# Fitting a helical minibinder to the nuclease YajD

This site on the putative HNH nuclease YajD posed two chemical problems at once. One part was a helix carrying an aspartate among basic residues, while the adjoining loops displayed tyrosines, a methionine, a histidine and more arginines. An 84-residue minibinder had to cover the rings without stranding charged groups away from water or a partner.

Target sequence: MLKSCVYCGDIHDRKYVCDKKPNKQKVISKADKFRWTKAWQNKRKYIRDRDRHMCQVCLRELYNTQQRYNYTNIQVHHVVPLVEDFSKRLDDSNLISVCTYHHSMAERGEISREELFNIK

Starting binder: NRLEPFEPFFNIFASMLLNEVDEQLKGNPKLKKAKREFKRRARAAKKRLTKELKDNPGITQDQIFEKALKELEAISADVKKKAQ

This is the structural model for those sequences.
């Protein structure tokens, strides 16, 4: 029995599994697996403590900072992304605490990697 | 509410510094006394700075946060020094 496929538009046998059919639950990235590890959870806690639980960009009053001492919604950011160089995943120098606003700026490249590495 | 962000900030930083005291004085017979003194003085500082923030509408969040950081660091340094 042939049917029009809702994913690709081609006519398929009813038993055929279309290559275009999404399967969200079978794709777990290497980065996702890493973020589940105890090693990462311990490192994240260490970096947050190093950074005094504050956004390091806000602390230096850079990039439209509104509050210098910003301690809410702090994420630990990989300056060199996991997908680009997995070997740097636990390097202290590759990790920095930033707020949601500055995290988004870093992800978009609006704060350079060189600048993020030099924040001390 | 200007007061709302202050207490969580103070508590996080105080806890961080208390853990530092605990680690740096590990094995020191005066550790219990140092931690007790830190907690007492931190609680008093929190109460006083909270009142200062409430009573003075012109004090900014950054200003009171800076005062809290400086006081807590001074308390930490003093209790560690007294334990030596």
């Amino acid at each position: 029995m042939l049917k029009s496929c809702v994913y690709c538009g081609d006519i398929h046998d009813r038993k055929y599994v279309c290559d275009k059919k999404p399967n969200k639950q079978k794709v777990i990235s290497k980065a996702d697996k890493f973020r589940w590890t105890k090693a990462w959870q311990n490192k994240r806690k260490y970096i947050r403590d190093r950074d005094r639980h504050m956004c390091q960009v806000c602390l230096r009053e850079l990039y439209n900072t509104q509050q210098r001492y910003n301690y809410t919604n702090i994420q630990v950011h990989h300056v060199v992304p996991l997908v680009e160089d997995f070997s740097k995943r636990l390097d202290d120098s590759n990790l920095i605490s930033v707020c949601t606003y500055h995290h988004s700026m870093a992800e978009r490249g609006e704060i350079s990697r060189e600048e993020l590495f030099n924040i001390k | 509410n200007r007061l709302e962000p202050f207490e969580p900030f103070f508590n996080i930083f105080a806890s961080m510094l208390l853990n530092e005291v605990d680690e740096q004085l590990k094995g020191n017979p005066k550790l219990k006394k140092a931690k007790r003194e830190f907690k007492r003085r931190a609680r008093a500082a929190k109460k006083r700075l909270t009142k200062e923030l409430k009573d003075n509408p012109g004090i900014t969040q950054d200003q009171i946060f800076e005062k809290a950081l400086k006081e807590l660091e001074a308390i930490s340094a003093d209790v560690k020094k007294k334990a030596q």

Every structure and outcome here was computed, and no affinity was measured.

In the starting model, binder helix 1 ran across target Y71, H53 and R52. Helix 3 lay against the target loop from Q67 to Y69 and also reached R52 and Y71. Throughout, edited residues belong to the binder, and the partners they touch belong to the target.

## The central arginine and the tyrosine loop

The first mutant, M16S, shortened a helix 1 methionine that rested against target R52. The edit was predicted to be beneficial and was kept. Serine still lay against R52, and it hydrogen-bonded both to that residue and to the backbone of target D49. Around it, binder N19 gained a hydrogen bond to D49, F9 reached M54, and E20 replaced E73 as the salt-bridge partner of R52, although binder D62 lost its bond to the Y69 backbone. The small side chain probably let the helix settle closer to these polar groups.

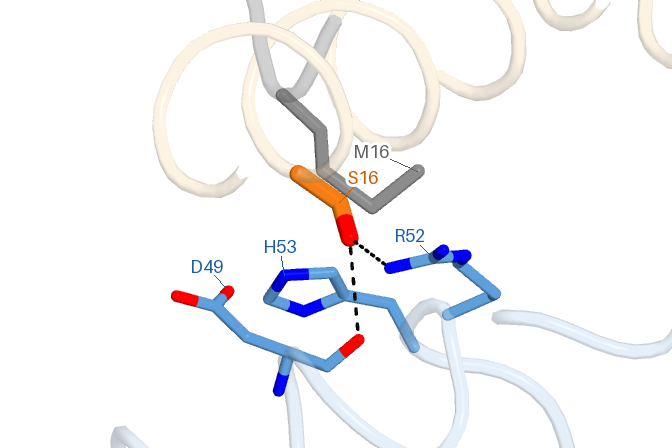
M16S beside target D49, R52 and H53, with the old side chain in gray, the new one in orange and target residues in blue. Here and below, any dashes link polar atoms that lie close in one sampled model; a bond that most other predictions lack is treated as absent in the text.

F65Y added a hydroxyl to a helix 3 ring that touched target Y69 and Y71. This mutant was inferior by the score to the current lead and was dropped. The tyrosine touched the same two rings, so the contacts did not explain the loss.

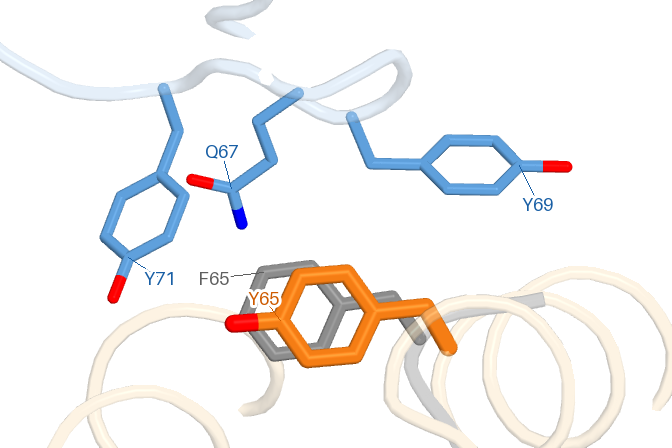
F65Y with target Q67, Y69 and Y71.

## Facing the target helix

Farther along helix 1, E23R reversed the charge of a residue that had no stable partner. The mutant was expected to be a stronger binder and became the current lead. The arginine lay against target Y46 and formed a salt bridge with D49. Binder L17 and N19 picked up packing against R52 and D49, respectively, and the bridge from binder E73 to R52 returned. A long cation presumably suited the neighbourhood of D49 better than another carboxylate.

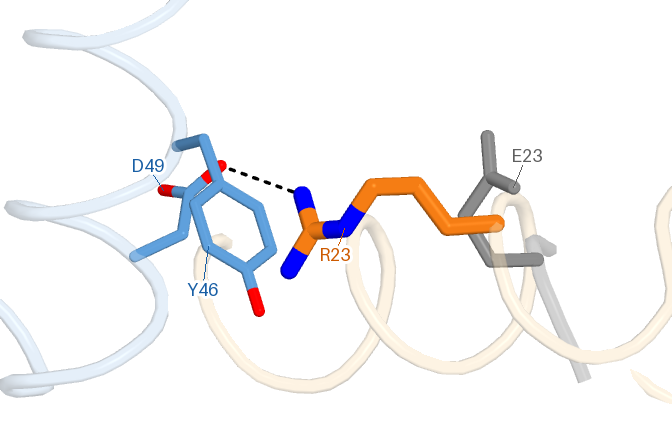
E23R with target Y46 and D49.

## Around the loop tyrosines

F9N+Q61G+E66D changed a phenylalanine touching target M54 and Y71, a glutamine hydrogen-bonded to Q67, and a glutamate lying against Y69. The combination was predicted to be deleterious and was not kept. N9 retained only Y71, G61 had no lasting contact, and D66 hydrogen-bonded to Y69. Binder P5 also lost its backbone bond to Y71, and E73 its bridge to R52. Reduced hydrophobic cover was a plausible cause, though the three edits could not be separated.

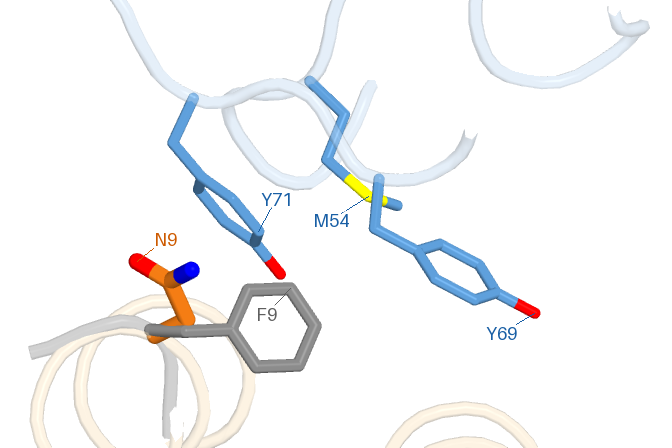
F9N with target M54, Y69 and Y71.

In P8E+E20V+F65M, the outgoing proline touched target Y71, the glutamate paired with R52, and the phenylalanine leaned on Y69. Superior by the score, this mutant became the current lead. E8 kept the packing against Y71 and added a hydrogen bond, V20 exchanged the salt bridge for contact with D49, and M65 stayed on Y69. Binder Q61 lost its bond to Q67. The new interactions may have outweighed the two lost polar links, but no single edit could be credited.

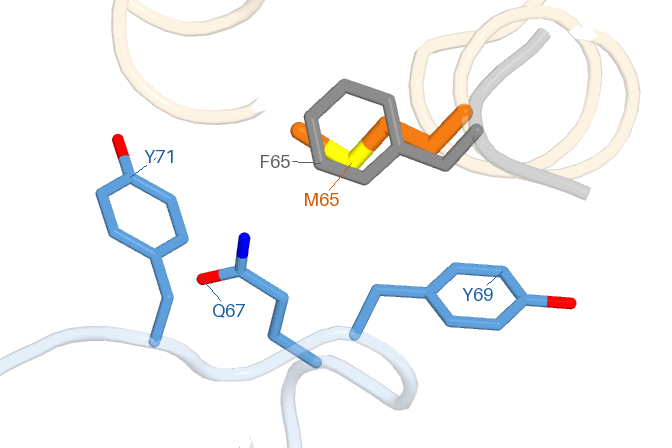
F65M with target Q67, Y69 and Y71.

## The middle of helix 1 and the start of helix 3

S16K put a long cation in place of the serine nestled against target D49 and R52. The mutant was predicted to bind far more weakly, so serine stayed. The lysine touched H53 and came close to the positive charge of target R48, while binder D62 approached another acid, target E61. Binder E8 lost its hold on Y71, as did the P5 backbone. Bulk and repulsion together probably displaced the binder.

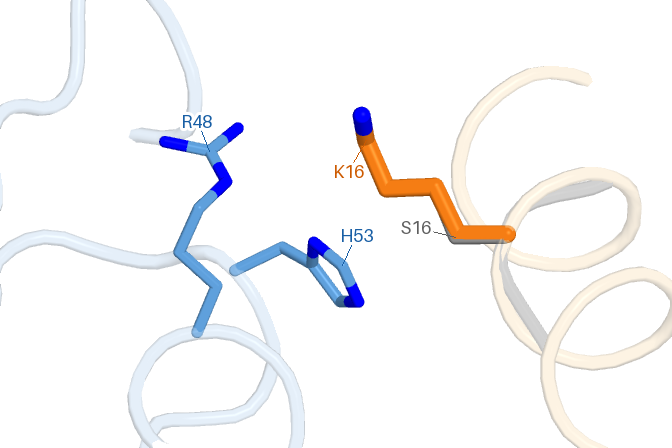
S16K with target R48 and H53, the old binder laid onto the new pose.

F13V+D62N trimmed a ring that rested on target R52 and neutralized an aspartate that lay against Y69. The pair was predicted to be strongly beneficial, and both edits were carried forward. V13 only grazed R52, whereas N62 kept Y69 and added a hydrogen bond to Q67. Removing a negative charge near target E61 may have helped, as may reducing the bulk beside R52; neither edit was tried alone.

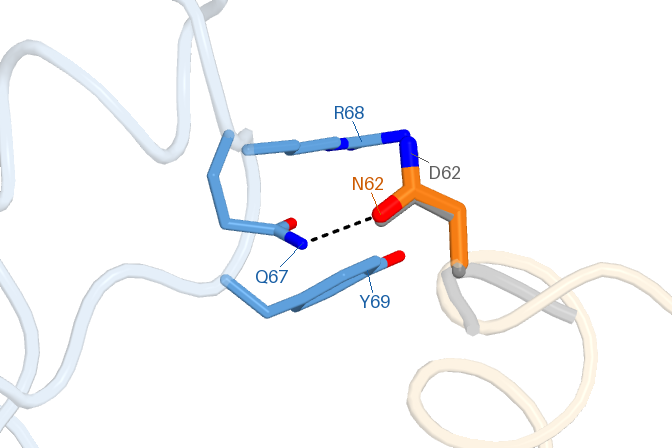
D62N with target Q67, R68 and Y69.

## Along helix 1, from the loop rings to the aspartate

I12N+R23K+E66M replaced an isoleucine covering target H53 and Y71, the arginine that engaged Y46 and D49 while sitting near K45, and the glutamate on Y69. It was far inferior by the score, and the current lead stood. N12 scarcely reached its two rings, K23 kept Y46 without the salt bridge, and M66 still touched Y69. Binder N62 lost its bond to Q67. Poorer packing at position 12 likely contributed, and in this mutant a positive charge at 23 was not enough to hold D49.

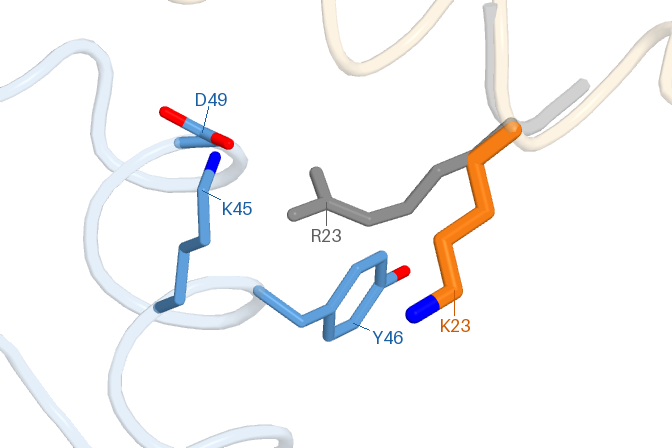
R23K with target K45, Y46 and D49.

V13G+N19R+R23S altered the valine at the fringe of target R52, the asparagine hydrogen-bonded to D49, and the arginine spanning Y46 and D49. Expected to be a much weaker binder, the mutant was discarded. R19 took over the salt bridge to D49, but G13 and S23 made no persistent contacts. Binder S16 also came off R52, and N62 lost its bond to Q67. The relocated arginine apparently could not offset these losses, and glycine may have destabilized the helix.

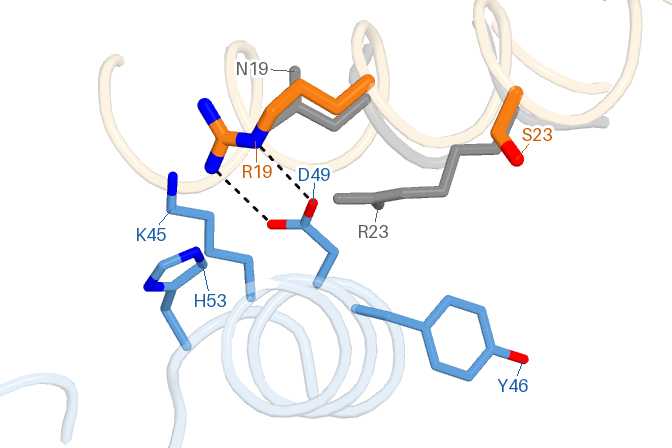
N19R and R23S with target K45, Y46, D49 and H53.

F9E+R23L edited both ends of the helix 1 contact strip, where phenylalanine touched target M54, Y69 and Y71 and arginine held Y46 and D49. The pair was predicted to be severely deleterious and was rejected. The binder could not be placed reliably, so no new contacts could be read. A carboxylate would be expected to suit the hydrophobic patch poorly, and leucine could not form a salt bridge.

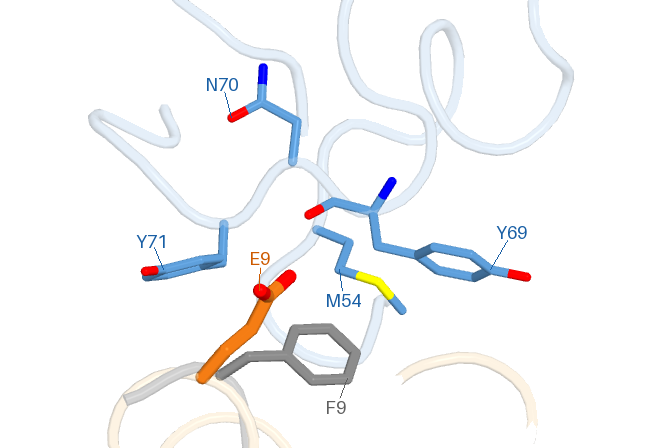
F9E with target M54, Y69, N70 and Y71, the mutant laid onto the earlier design's pose.

L17F+N19W+E66D exchanged the leucine on target R52 and the asparagine bonded to D49 for aromatics, and shortened the glutamate on Y69. Predicted binding was much weaker, which left the current lead in place. F17 still touched R52, W19 lay against Y46 and D49 without the hydrogen bond, and D66 both touched and bonded to Y69. Binder V20 lost its contact with D49, and R23 its salt bridge, suggesting that the indole had crowded its neighbours away.

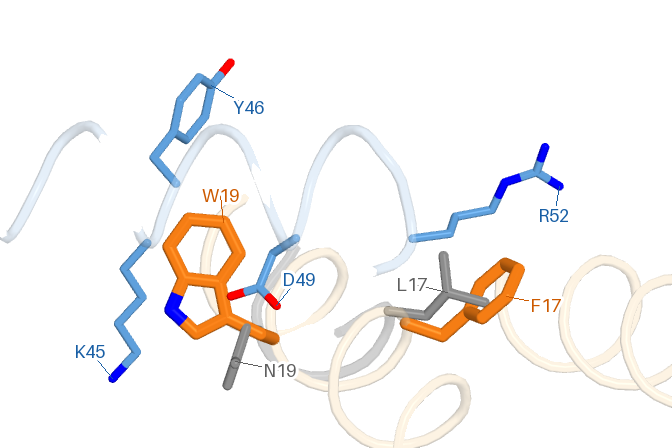
N19W and L17F with target K45, Y46, D49 and R52.

S16D introduced an acid where serine hydrogen-bonded to target D49 and fitted against both D49 and R52. This mutant was far inferior by the score and was set aside. No trustworthy pose emerged, but repulsion from D49 was a likely cause. Taken with methionine and lysine, the result suggested that this position needed to be both small and uncharged.

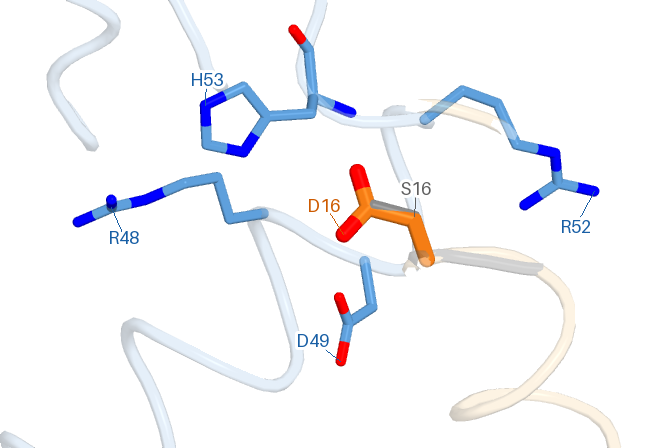
S16D with target R48, D49, R52 and H53, the mutant laid onto the earlier design's pose.

## The rim near the loop glutamine

P5Y+F9L+N62E changed a proline that now only brushed target Y71, the phenylalanine on M54, Y69 and Y71, and the asparagine that bonded to Q67 and touched Y69. The set was predicted to be strongly deleterious and was not adopted. Y5 bonded to Q67 and lay against Y71, but L9 reached only the two tyrosines. E62 kept Y69, lost the Q67 bond and sat near target E61. Binder S16 lost its bond to D49, and E66 its contact with Y69. Charge repulsion and the loss of cover on target M54 could both have contributed.

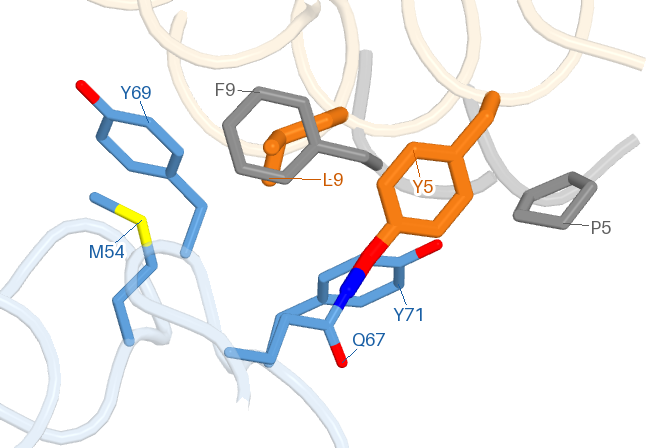
F9L and P5Y with target M54, Q67, Y69 and Y71.

P5E changed only that proline at the edge of target Y71. The edit was predicted to be neutral, and proline was retained. E5 lay against Y71 and made a backbone hydrogen bond to it, contacts that apparently added little at this rim.

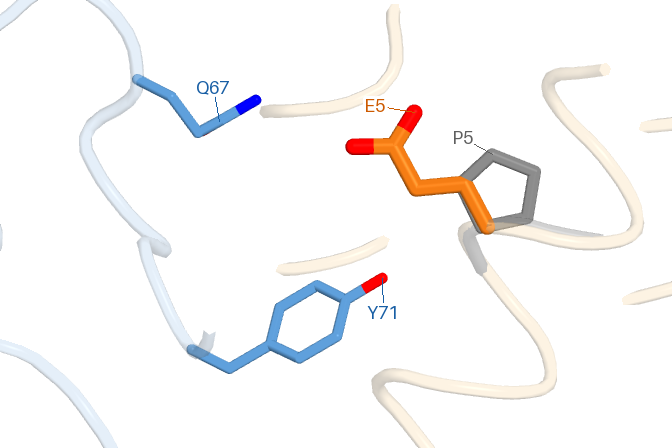
P5E with target Q67 and Y71.

Q61I replaced a helix 3 glutamine that no longer had a regular partner. By the score, the mutant was on a par with the current lead, which was kept. Isoleucine merely skimmed target Q67, consistent with a peripheral position.

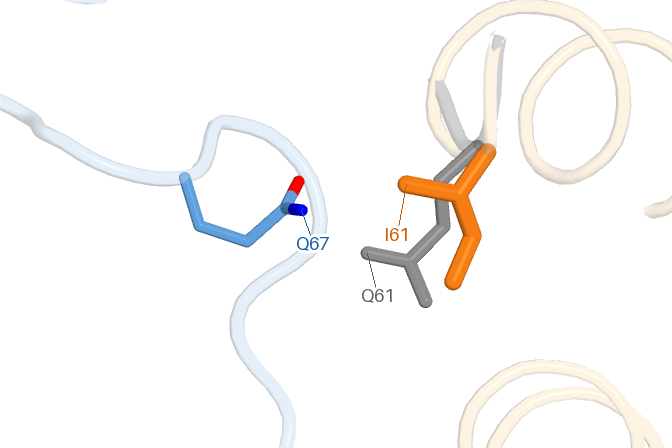
Q61I with target Q67.

V20S+N62D+L69Q altered the valine on target D49, the asparagine bonded to Q67, and the binder leucine covering target M54 and Y69. The mutant was expected to be a far weaker binder and was not retained. S20 made only glancing contact with R52, as did Q69 with M54 and Y69. D62 kept Y69 without the Q67 bond, and binder S16 lost its bond to D49. The result fitted a preference for a neutral residue at 62, although lost hydrophobic packing could equally have explained it.

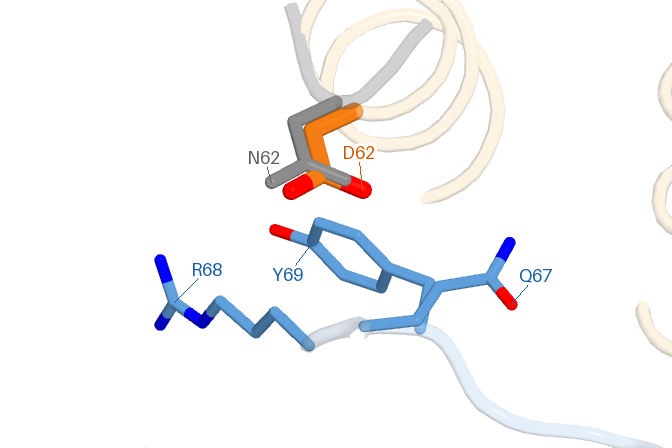
N62D with target Q67, R68 and Y69.

## The whole interface

The best design overall was P8E+F13V+M16S+E20V+E23R+D62N+F65M. It was far superior to the start by the score, and its interface was predicted with confidence.

Final binder: NRLEPFEEFFNIVASSLLNVVDRQLKGNPKLKKAKREFKRRARAAKKRLTKELKDNPGITQNQIMEKALKELEAISADVKKKAQ

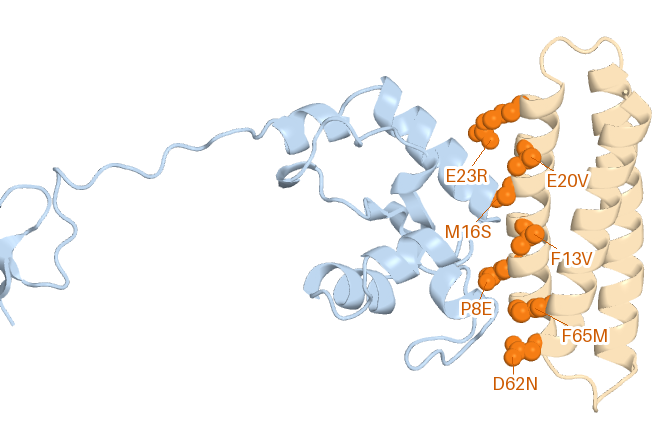
The final complex, with the target in pale blue, the binder in pale orange and side chains that differ from the start as orange spheres.

Opposite the target's charged patch, the predictions favored a small, neutral hydrogen-bonding residue at binder position 16, against D49 and R52, and an arginine at 23 that reached both Y46 and D49. These two preferences were the best supported, since each came from a single edit. Binder N19 and V20 completed the cover of D49, while L17 and E73 engaged R52.

Over the target loops, the predictions favored hydrophobic side chains at binder F9, I12, M65 and L69, together covering target H53, M54, Y69 and Y71. Binder E66 added packing on Y69, and hydrogen bonds from E8 to Y71 and from a neutral N62 to Q67 bordered the patch. This evidence came mostly from combined edits and was less certain for any one position.

The predictions disfavored a charge of either sign at binder position 16 and tyrosine at 65. Within combinations, they also disfavored polar replacements at 9, 12 or 69, a bulky residue at 19, an acid at 62, and giving up the arginine at 23.